Side-chain swaps in a minibinder against profilin

A strand valine, met by three phenylalanines of the starting binder, marks this site on profilin from Entelegynae. The binder is an 84-residue minibinder. All structures and binding effects described here come from computation, not from experiment.

Target sequence: MKWDEFARQLTDVASGSGRCVFAAIHSAEDGTCLGRYPKDGQQVKVNEIMHIKKAFRDPTILYSSGITLKDTRFTYVKVEKNVLLGRTTHLACLIMQTDKVYIICVYPGDELTKNVYYNCESVNERIRNSS

Starting binder: QSEKYKRLLKKMRKLHKYILKNAKKMSKEEKEEALKEQIKITLEALEEHFEENADVDVFSIQFSEEELKMFDKYFEVLDALLNQ

Here is the predicted structure of the unmutated complex.
């Protein structure tokens, strides 16, 4: 399975809508990085993923901690079903929880979250069909 | 945007300004109370914003530039209260 290619798909969307500046896919079991794009620079840390795992069970822990990705804190905005949303002035994040993985999306704040969500759902479908 | 939401934003801006100016002079008890109030006001504003947009899905909700600046200021304020 080409995890880096799934992450790259989120950063290089053919339609031009909902492009992420960073994407990663992590194991839901142990938080380890399966793939990411861009490949250079810092990864999302395992402890950051494990905190997100707890937050899906109890989002109130995010009120003071925020959502941290690669040491950048995003203000908690909302959890909707299996999707967690965070914000700074310039960036947004969307984290999709599935049974096997977390799909991590970081995108410009002027990008529409709905477009990122649809792209993330598309990648999730491809992941399911590759299993 | 509702009058309630506008009042929450004004209250939040006042609290941000007060905390950033005074955090180093606050007692531990004052910092704890300020932290609770900051979290409460922020959550109330977010909830009011989502309620105002209840007939639009959560993924279509947008924030103004003023609201976006408050997200960054939120952590500056929390750091000041938690001795970051």
């Amino acid at each position: 399975m080409k995890w880096d290619e799934f992450a790259r798909q989120l950063t290089d969307v053919a339609s031009g809508s909902g492009r992420c500046v960073f994407a990663a896919i992590h194991s839901a079991e142990d938080g380890t990085c399966l793939g990411r794009y861009p490949k250079d620079g810092q990864q999302v840390k395992v402890n950051e993923i494990m905190h997100i795992k707890k937050a899906f069970r109890d989002p109130t822990i995010l009120y003071s901690s925020g959502i941290t990705l690669k040491d950048t804190r995003f203000t908690y905005v909302k959890v909707e079903k299996n999707v967690l949303l965070g914000r700074t002035t310039h960036l947004a994040c969307l984290i999709m929880q599935t049974d096997k993985v977390y799909i991590i999306c970081v995108y410009p704040g002027d990008e529409l979250t709905k477009n990122v969500y649809y792209n993330c759902e598309s990648v999730n479908e491809r992941i399911r069909n590759s299993s | 945007q509702s009058e309630k939401y506008k009042r929450l934003l004004k209250k939040m801006r006042k609290l941000h300004k007060y905390i950033l100016k005074n955090a180093k002079k606050m007692s531990k008890e004052e910092k704890e109370e300020a932290l609770k109030e900051q979290i409460k006001i922020t959550l109330e504003a977010l909830e009011e914003h989502f309620e105002e947009n209840a007939d639009v899905d959560v993924f279509s909700i947008q924030f103004s530039e003023e609201e976006l600046k408050m997200f960054d200021k939120y952590f500056e304020v929390l750091d000041a209260l938690l001795n970051q």

The valine is target V77, and the phenylalanines are binder F50 in helix 2, F71 in helix 3 and F63 in the loop between them. That loop also reaches the target helix bearing K114 and Y117. Each design is made from, and compared with, the best so far, called the incumbent. Swaps always refer to the binder.

(1) The predicted effect of L43→R/V58→F/S64→N on binding is favorable. In the loop, F58 keeps the valine's contacts with target K78 and E80 and also reaches L85, plausibly burying more nonpolar surface. R43 in helix 2 rests against target Y63 as the leucine did, and binder position 64 still has no lasting contact. All three swaps are carried forward.

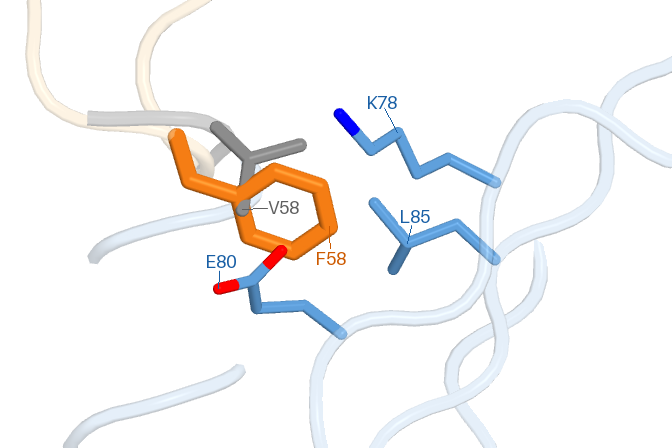
V58→F beside target K78, E80 and L85, with the old side chain gray, the new one orange and target residues blue. Here and below, any dashes link polar atoms that lie close in one sampled model; the text follows the consensus of the predictions, so the two can differ.

(2) After I39→F/R43→L/Q62→M/L78→Q, the predicted affinity is lower. F39 stays against target Y63, but leucine at 43 loses that contact, and binder L46 leaves target V77. M62 remains marginal. A new hydrogen bond from Q78 to the backbone of target S64 apparently fails to offset the losses along helix 2.

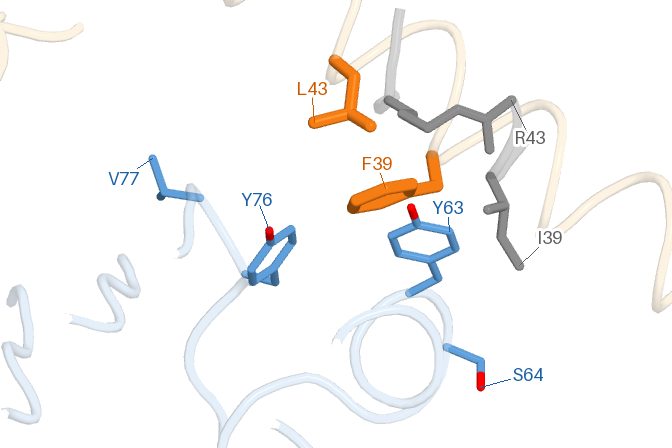
I39→F and R43→L with target Y63, S64, Y76 and V77.

(3) Once F50→K/D57→E/F63→H is introduced, the binder is predicted to become much weaker. No reliable pose emerges, so the new contacts are unknown. Both phenylalanines covered target V77, and polar replacements probably suit it poorly; K50 could also be repelled by target K78.

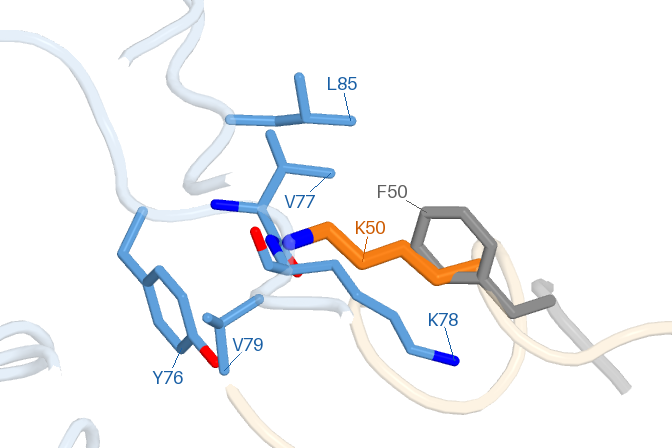
F50→K, laid onto the earlier design's pose, with target Y76, V77, K78, V79 and L85.

(4) Against the target, the T42→F/S60→E/Y74→F/F75→E form is predicted to perform far better than the incumbent. In helix 3, E75 exchanges aromatic packing for a salt bridge to target R73 and a hydrogen bond to target T75. F74 gives up the tyrosine's hydrogen bond to the backbone of target Y63 and, with the newly engaged F42, settles on target T75. In the loop, E60 pairs with target K114, which serine only grazed. Binder R43 also gains hydrogen bonds to the backbone of target Y76 and V77. Charge pairing and packing may both contribute, and all four swaps are kept.

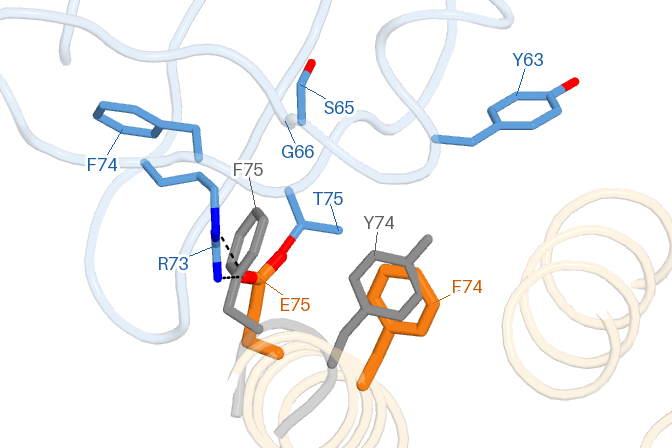
F75→E and Y74→F with target Y63, S65, G66, R73, F74 and T75.

(5) For L46→F/F50→H/D57→E/F71→V, the direction of predicted binding is steeply downward. F46 gains a firmer contact with target V77, but H50 lets go of V77 and K78. The small V71 only brushes target T75 and R87 and no longer reaches V77, while E57 has no stable partner. One added ring seems unable to replace the two phenylalanines removed.

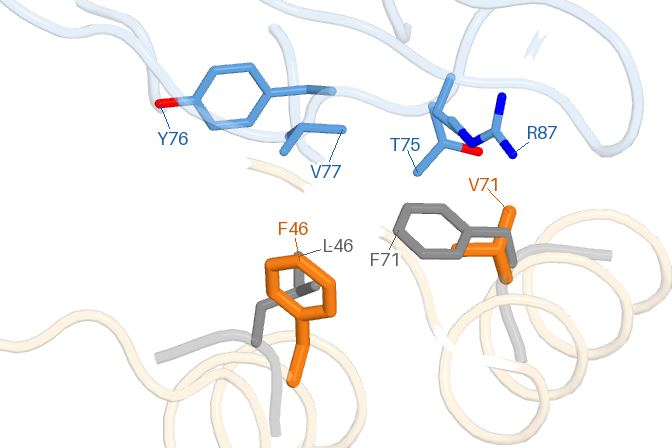
F71→V and L46→F with target T75, Y76, V77 and R87.

(6) The computed effect of I39→L/E60→I on binding is strongly unfavorable. L39 touches target Y63 and S64 just as isoleucine did. I60, however, loses both the packing and the salt bridge with target K114, and binder F63 comes off target V77. The contacts point to the loop, although the two swaps are not tested separately.

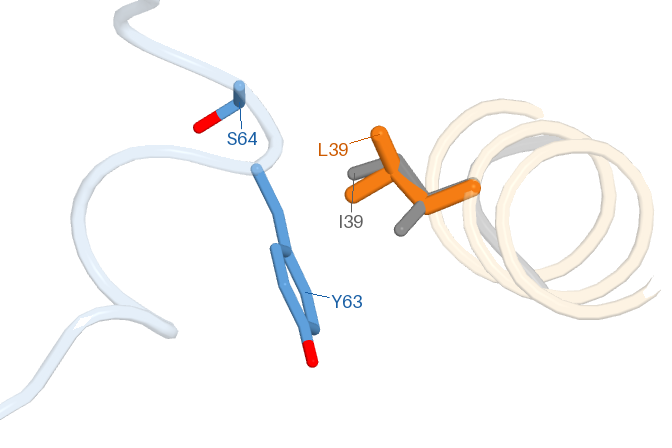
I39→L with target Y63 and S64.

(7) After F50→L/F59→D/E75→T, the modelled affinity is lower. L50 preserves the contacts with target V77 and K78. D59 abandons the ring's seat among target V83, T113, K114 and Y117, along with a backbone hydrogen bond to K114. The short, neutral threonine at 75 cannot form the salt bridge to target R73. Either loss could explain the decline.

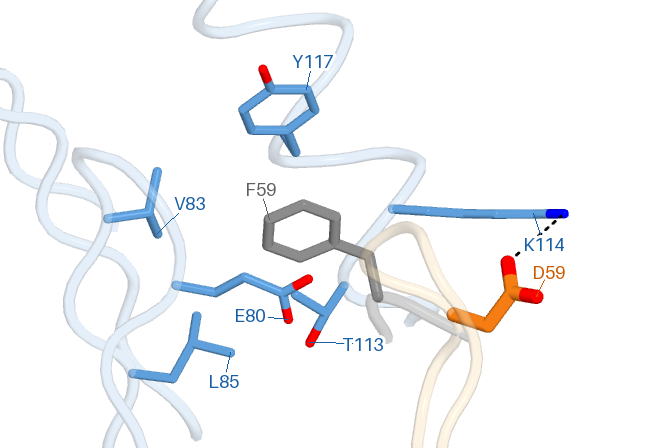
F59→D with target E80, V83, L85, T113, K114 and Y117.

(8) With R43→P/F58→V in place, the binder is expected to be weaker. Proline still touches target Y63, but it cannot donate arginine's hydrogen bonds to the target strand and may strain helix 2. V58 falls short of target L85, reversing the contact gained in design 1.

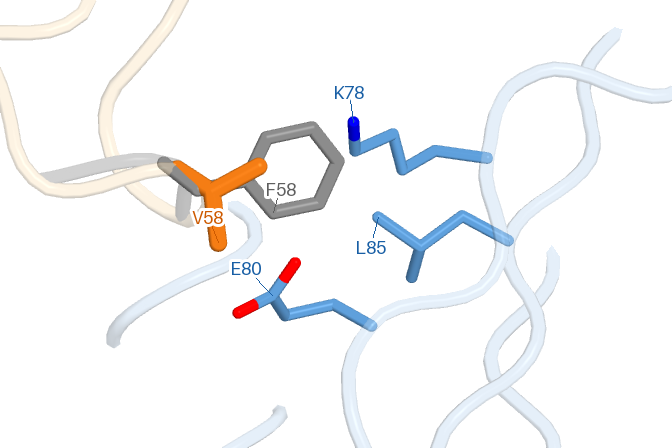
F58→V with target K78, E80 and L85.

(9) The E47→D/D72→E form is predicted to perform about on a par with the incumbent. Position 47 in helix 2 makes no lasting contact either way. In helix 3, E72 loses the aspartate's hydrogen bond to target T89, which suggests that this bond contributes little. Neither swap is retained.

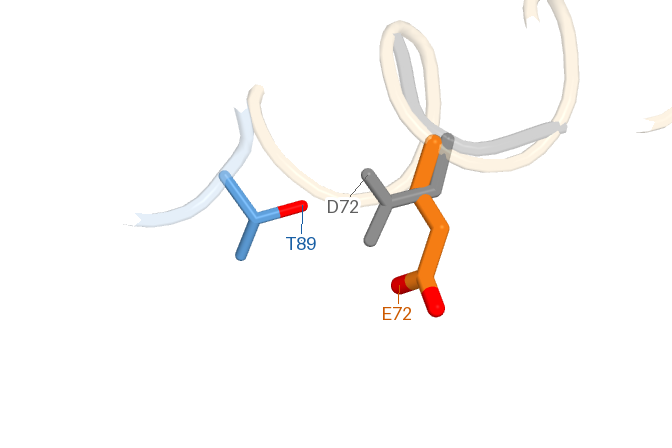
D72→E with target T89.

(10) With F63→E/D72→L/E75→Q/L78→D, predicted binding moves sharply downward. The complex cannot be modelled with confidence, so only the former contacts offer clues. The swaps remove a ring from target V77 and R87, a hydrogen-bond partner from T89 and the charge facing R73. Binder L78 was only peripheral.

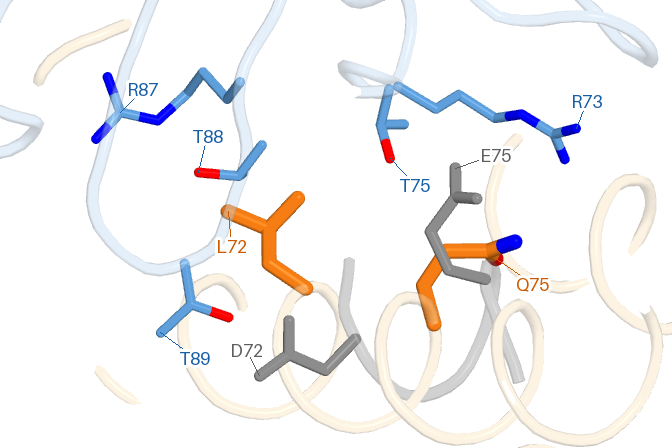
E75→Q and D72→L with target R73, T75, R87, T88 and T89.

(11) I39→E/R43→W/F50→E/L68→Q has a strongly unfavorable predicted effect on binding. Again there is no dependable pose. In the incumbent, I39 lies on target Y63 and S64, F50 on target V77 and K78, and L68 on target R87. Making all three polar probably costs packing, and tryptophan is unlikely to reproduce arginine's hydrogen bonds to the target backbone.

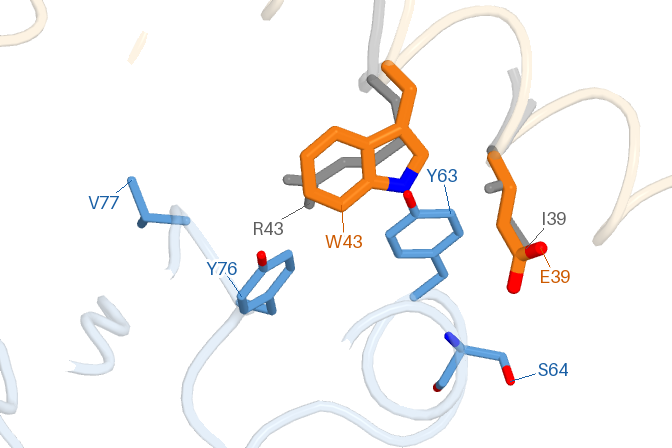
R43→W and I39→E with target Y63, S64, Y76 and V77.

(12) After I39→Q/R43→D/L46→S, the computed affinity is much lower. Aspartate cannot donate the hydrogen bonds that R43 made to target Y76 and V77, and S46 loses the leucine's light touch on them. Q39 keeps target Y63 but trades S64 for Y76. Helix 2 appears to shift, since the unchanged F42 moves from target T75 to V77 and binder F50 loses both its partners.

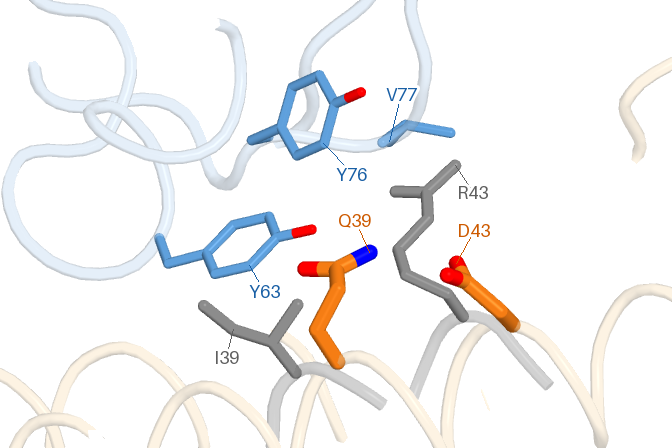
I39→Q and R43→D with target Y63, Y76 and V77, the old binder laid onto the new pose.

(13) Once F59→M/F71→H/L78→F is introduced, modelled binding becomes far weaker. M59 retains its contacts with the target helix but loses V83, and H71 gains a backbone hydrogen bond with target T75 while leaving V77. Binder R43 also loses its hydrogen bonds to the strand. Closer packing of F78 on target S64 and R73 seems poor compensation for the disruption around V77.

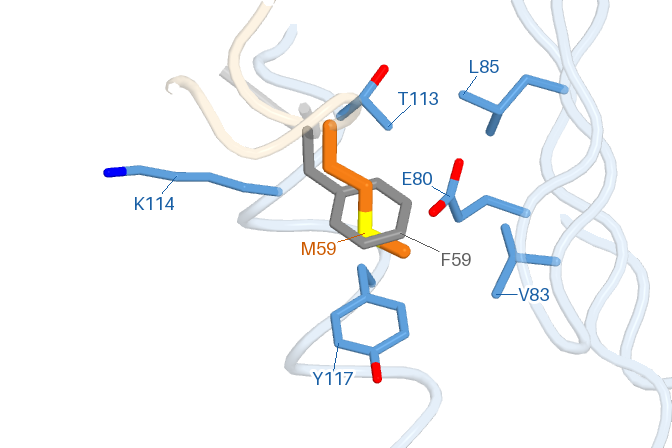
F59→M with target E80, V83, L85, T113, K114 and Y117.

(14) Against the target, the R43→K/F50→E form is computed to perform far worse than the incumbent. Lysine keeps the charge and the contact with target Y63 but not the hydrogen bonds to the backbone, which may need arginine's broad guanidinium group. E50 forms a salt bridge with target K78 yet leaves V77, so a new charge pair does not guarantee an improvement.

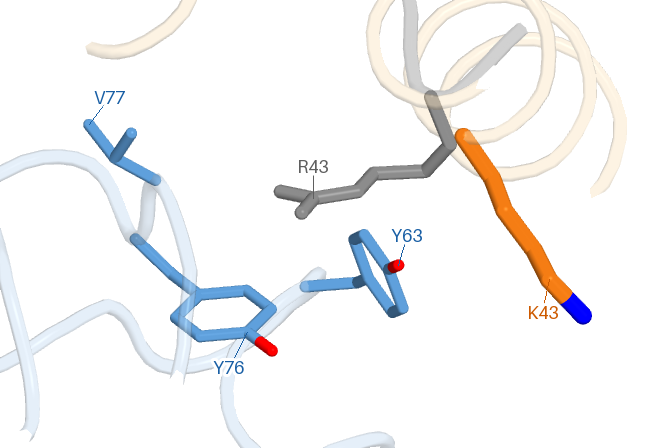
R43→K with target Y63, Y76 and V77.

(15) For Q38→F/Q62→E, the direction of predicted binding is upward. Where glutamine only skimmed target L112, E62 in the loop lies against it and hydrogen-bonds to the backbone of T113. Binder F58 takes over target V83 from F59, which gains target Y118, and binder L46 returns to target V77. E60 stays against target K114 but loses its salt bridge. Position 38 has no stable contact before or after, so any contribution from it is unexplained. Both swaps are carried forward.

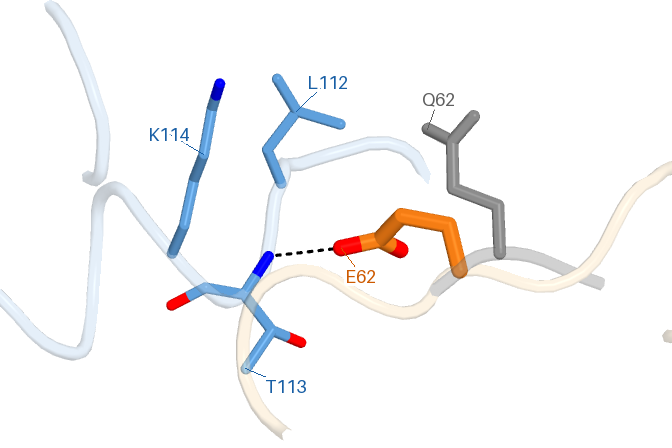
Q62→E with target L112, T113 and K114.

(16) The modelled effect of F59→M/L68→E/D72→Y/E75→S on binding is strongly unfavorable. M59 loses target Y118 and the backbone hydrogen bond to K114, and binder E62 slips off target L112. S75 gives up the salt bridge to target R73, while Y72 touches target T89 without a hydrogen bond. A new salt bridge from E68 to target R87 apparently cannot balance these losses.

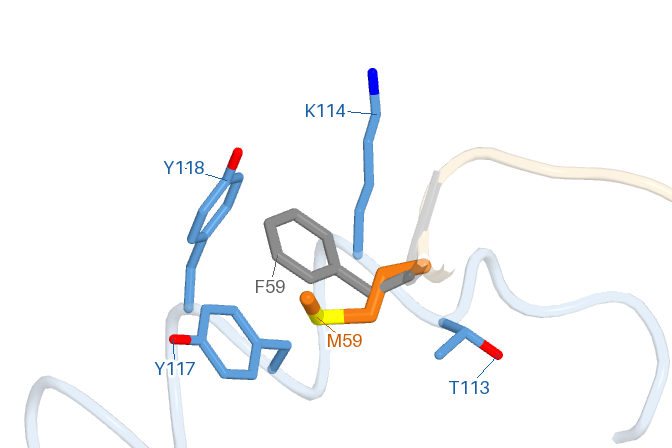
F59→M with target T113, K114, Y117 and Y118.

(17) After F50→M/F59→W/E75→M/L78→V, the expected affinity is lower. The larger W59 reaches target V83, L85 and T113 but forfeits Y118 and the backbone hydrogen bond to K114. M50 and binder F63 both leave target V77, M75 offers target R73 packing in place of charge, and V78 stays marginal. The added bulk at 59 does not appear to repay what is lost.

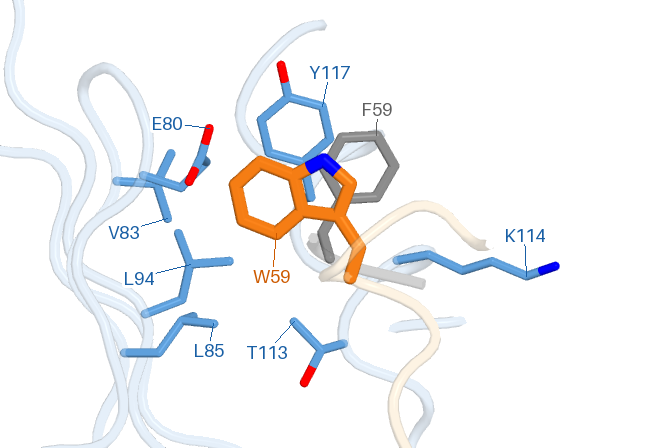
F59→W with target E80, V83, L85, L94, T113, K114 and Y117.

(18) Once E60→Y/F71→Q/F74→Q is introduced, the binder is predicted to become much weaker. Q71 hydrogen-bonds to target T75 but no longer covers V77 or R87, and Q74 makes only glancing contacts. Y60 leaves target K114 for a backbone hydrogen bond with target K78. These polar contacts seem a poor exchange for aromatic packing on the strands.

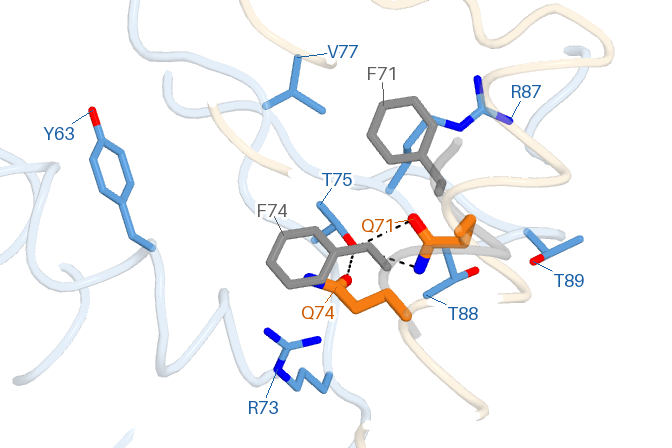
F71→Q and F74→Q with target Y63, R73, T75, V77, R87, T88 and T89.

The best overall is design 15, which carries Q38→F/T42→F/L43→R/V58→F/S60→E/Q62→E/S64→N/Y74→F/F75→E. It is predicted to bind far better than the starting binder, and its interface is modelled with confidence.

Final binder: QSEKYKRLLKKMRKLHKYILKNAKKMSKEEKEEALKEFIKIFREALEEHFEENADVDFFEIEFNEEELKMFDKFEEVLDALLNQ

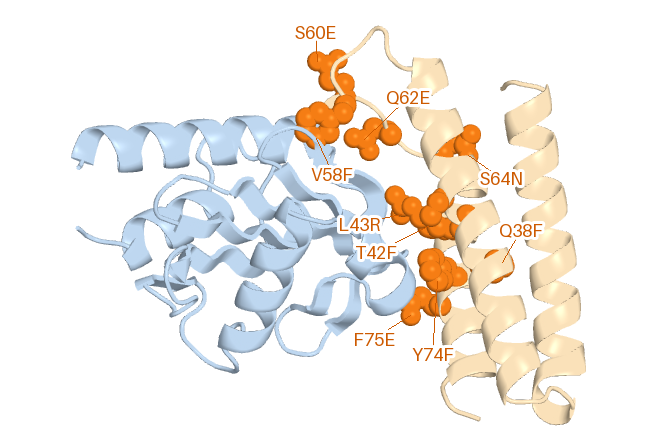
The final complex, with the target pale blue, the binder pale orange and side chains that differ from the start as orange spheres.

Because every design combines swaps, the preferences at single positions are inferences. The predictions favor a hydrophobic, mostly aromatic cover over the target strands: binder L46, F50, F63 and F71 around target V77, binder F42 and F74 on target T75, and binder F58 reaching target V83 and L85. On either side, they favor I39 against target Y63 and phenylalanine at 59 against target K114, Y117 and Y118.

Among polar residues, the predictions favor arginine at 43 to bond with the backbone of target Y76 and V77, and glutamates at 75, 60 and 62 to meet target R73, K114 and the T113 backbone, respectively. Binder positions 47 and 72 appear to tolerate either acidic residue. The predictions disfavor replacing R43, even with lysine, removing the charge at binder position 75, and putting small or polar side chains in place of the interface phenylalanines, even where this adds a hydrogen bond or salt bridge.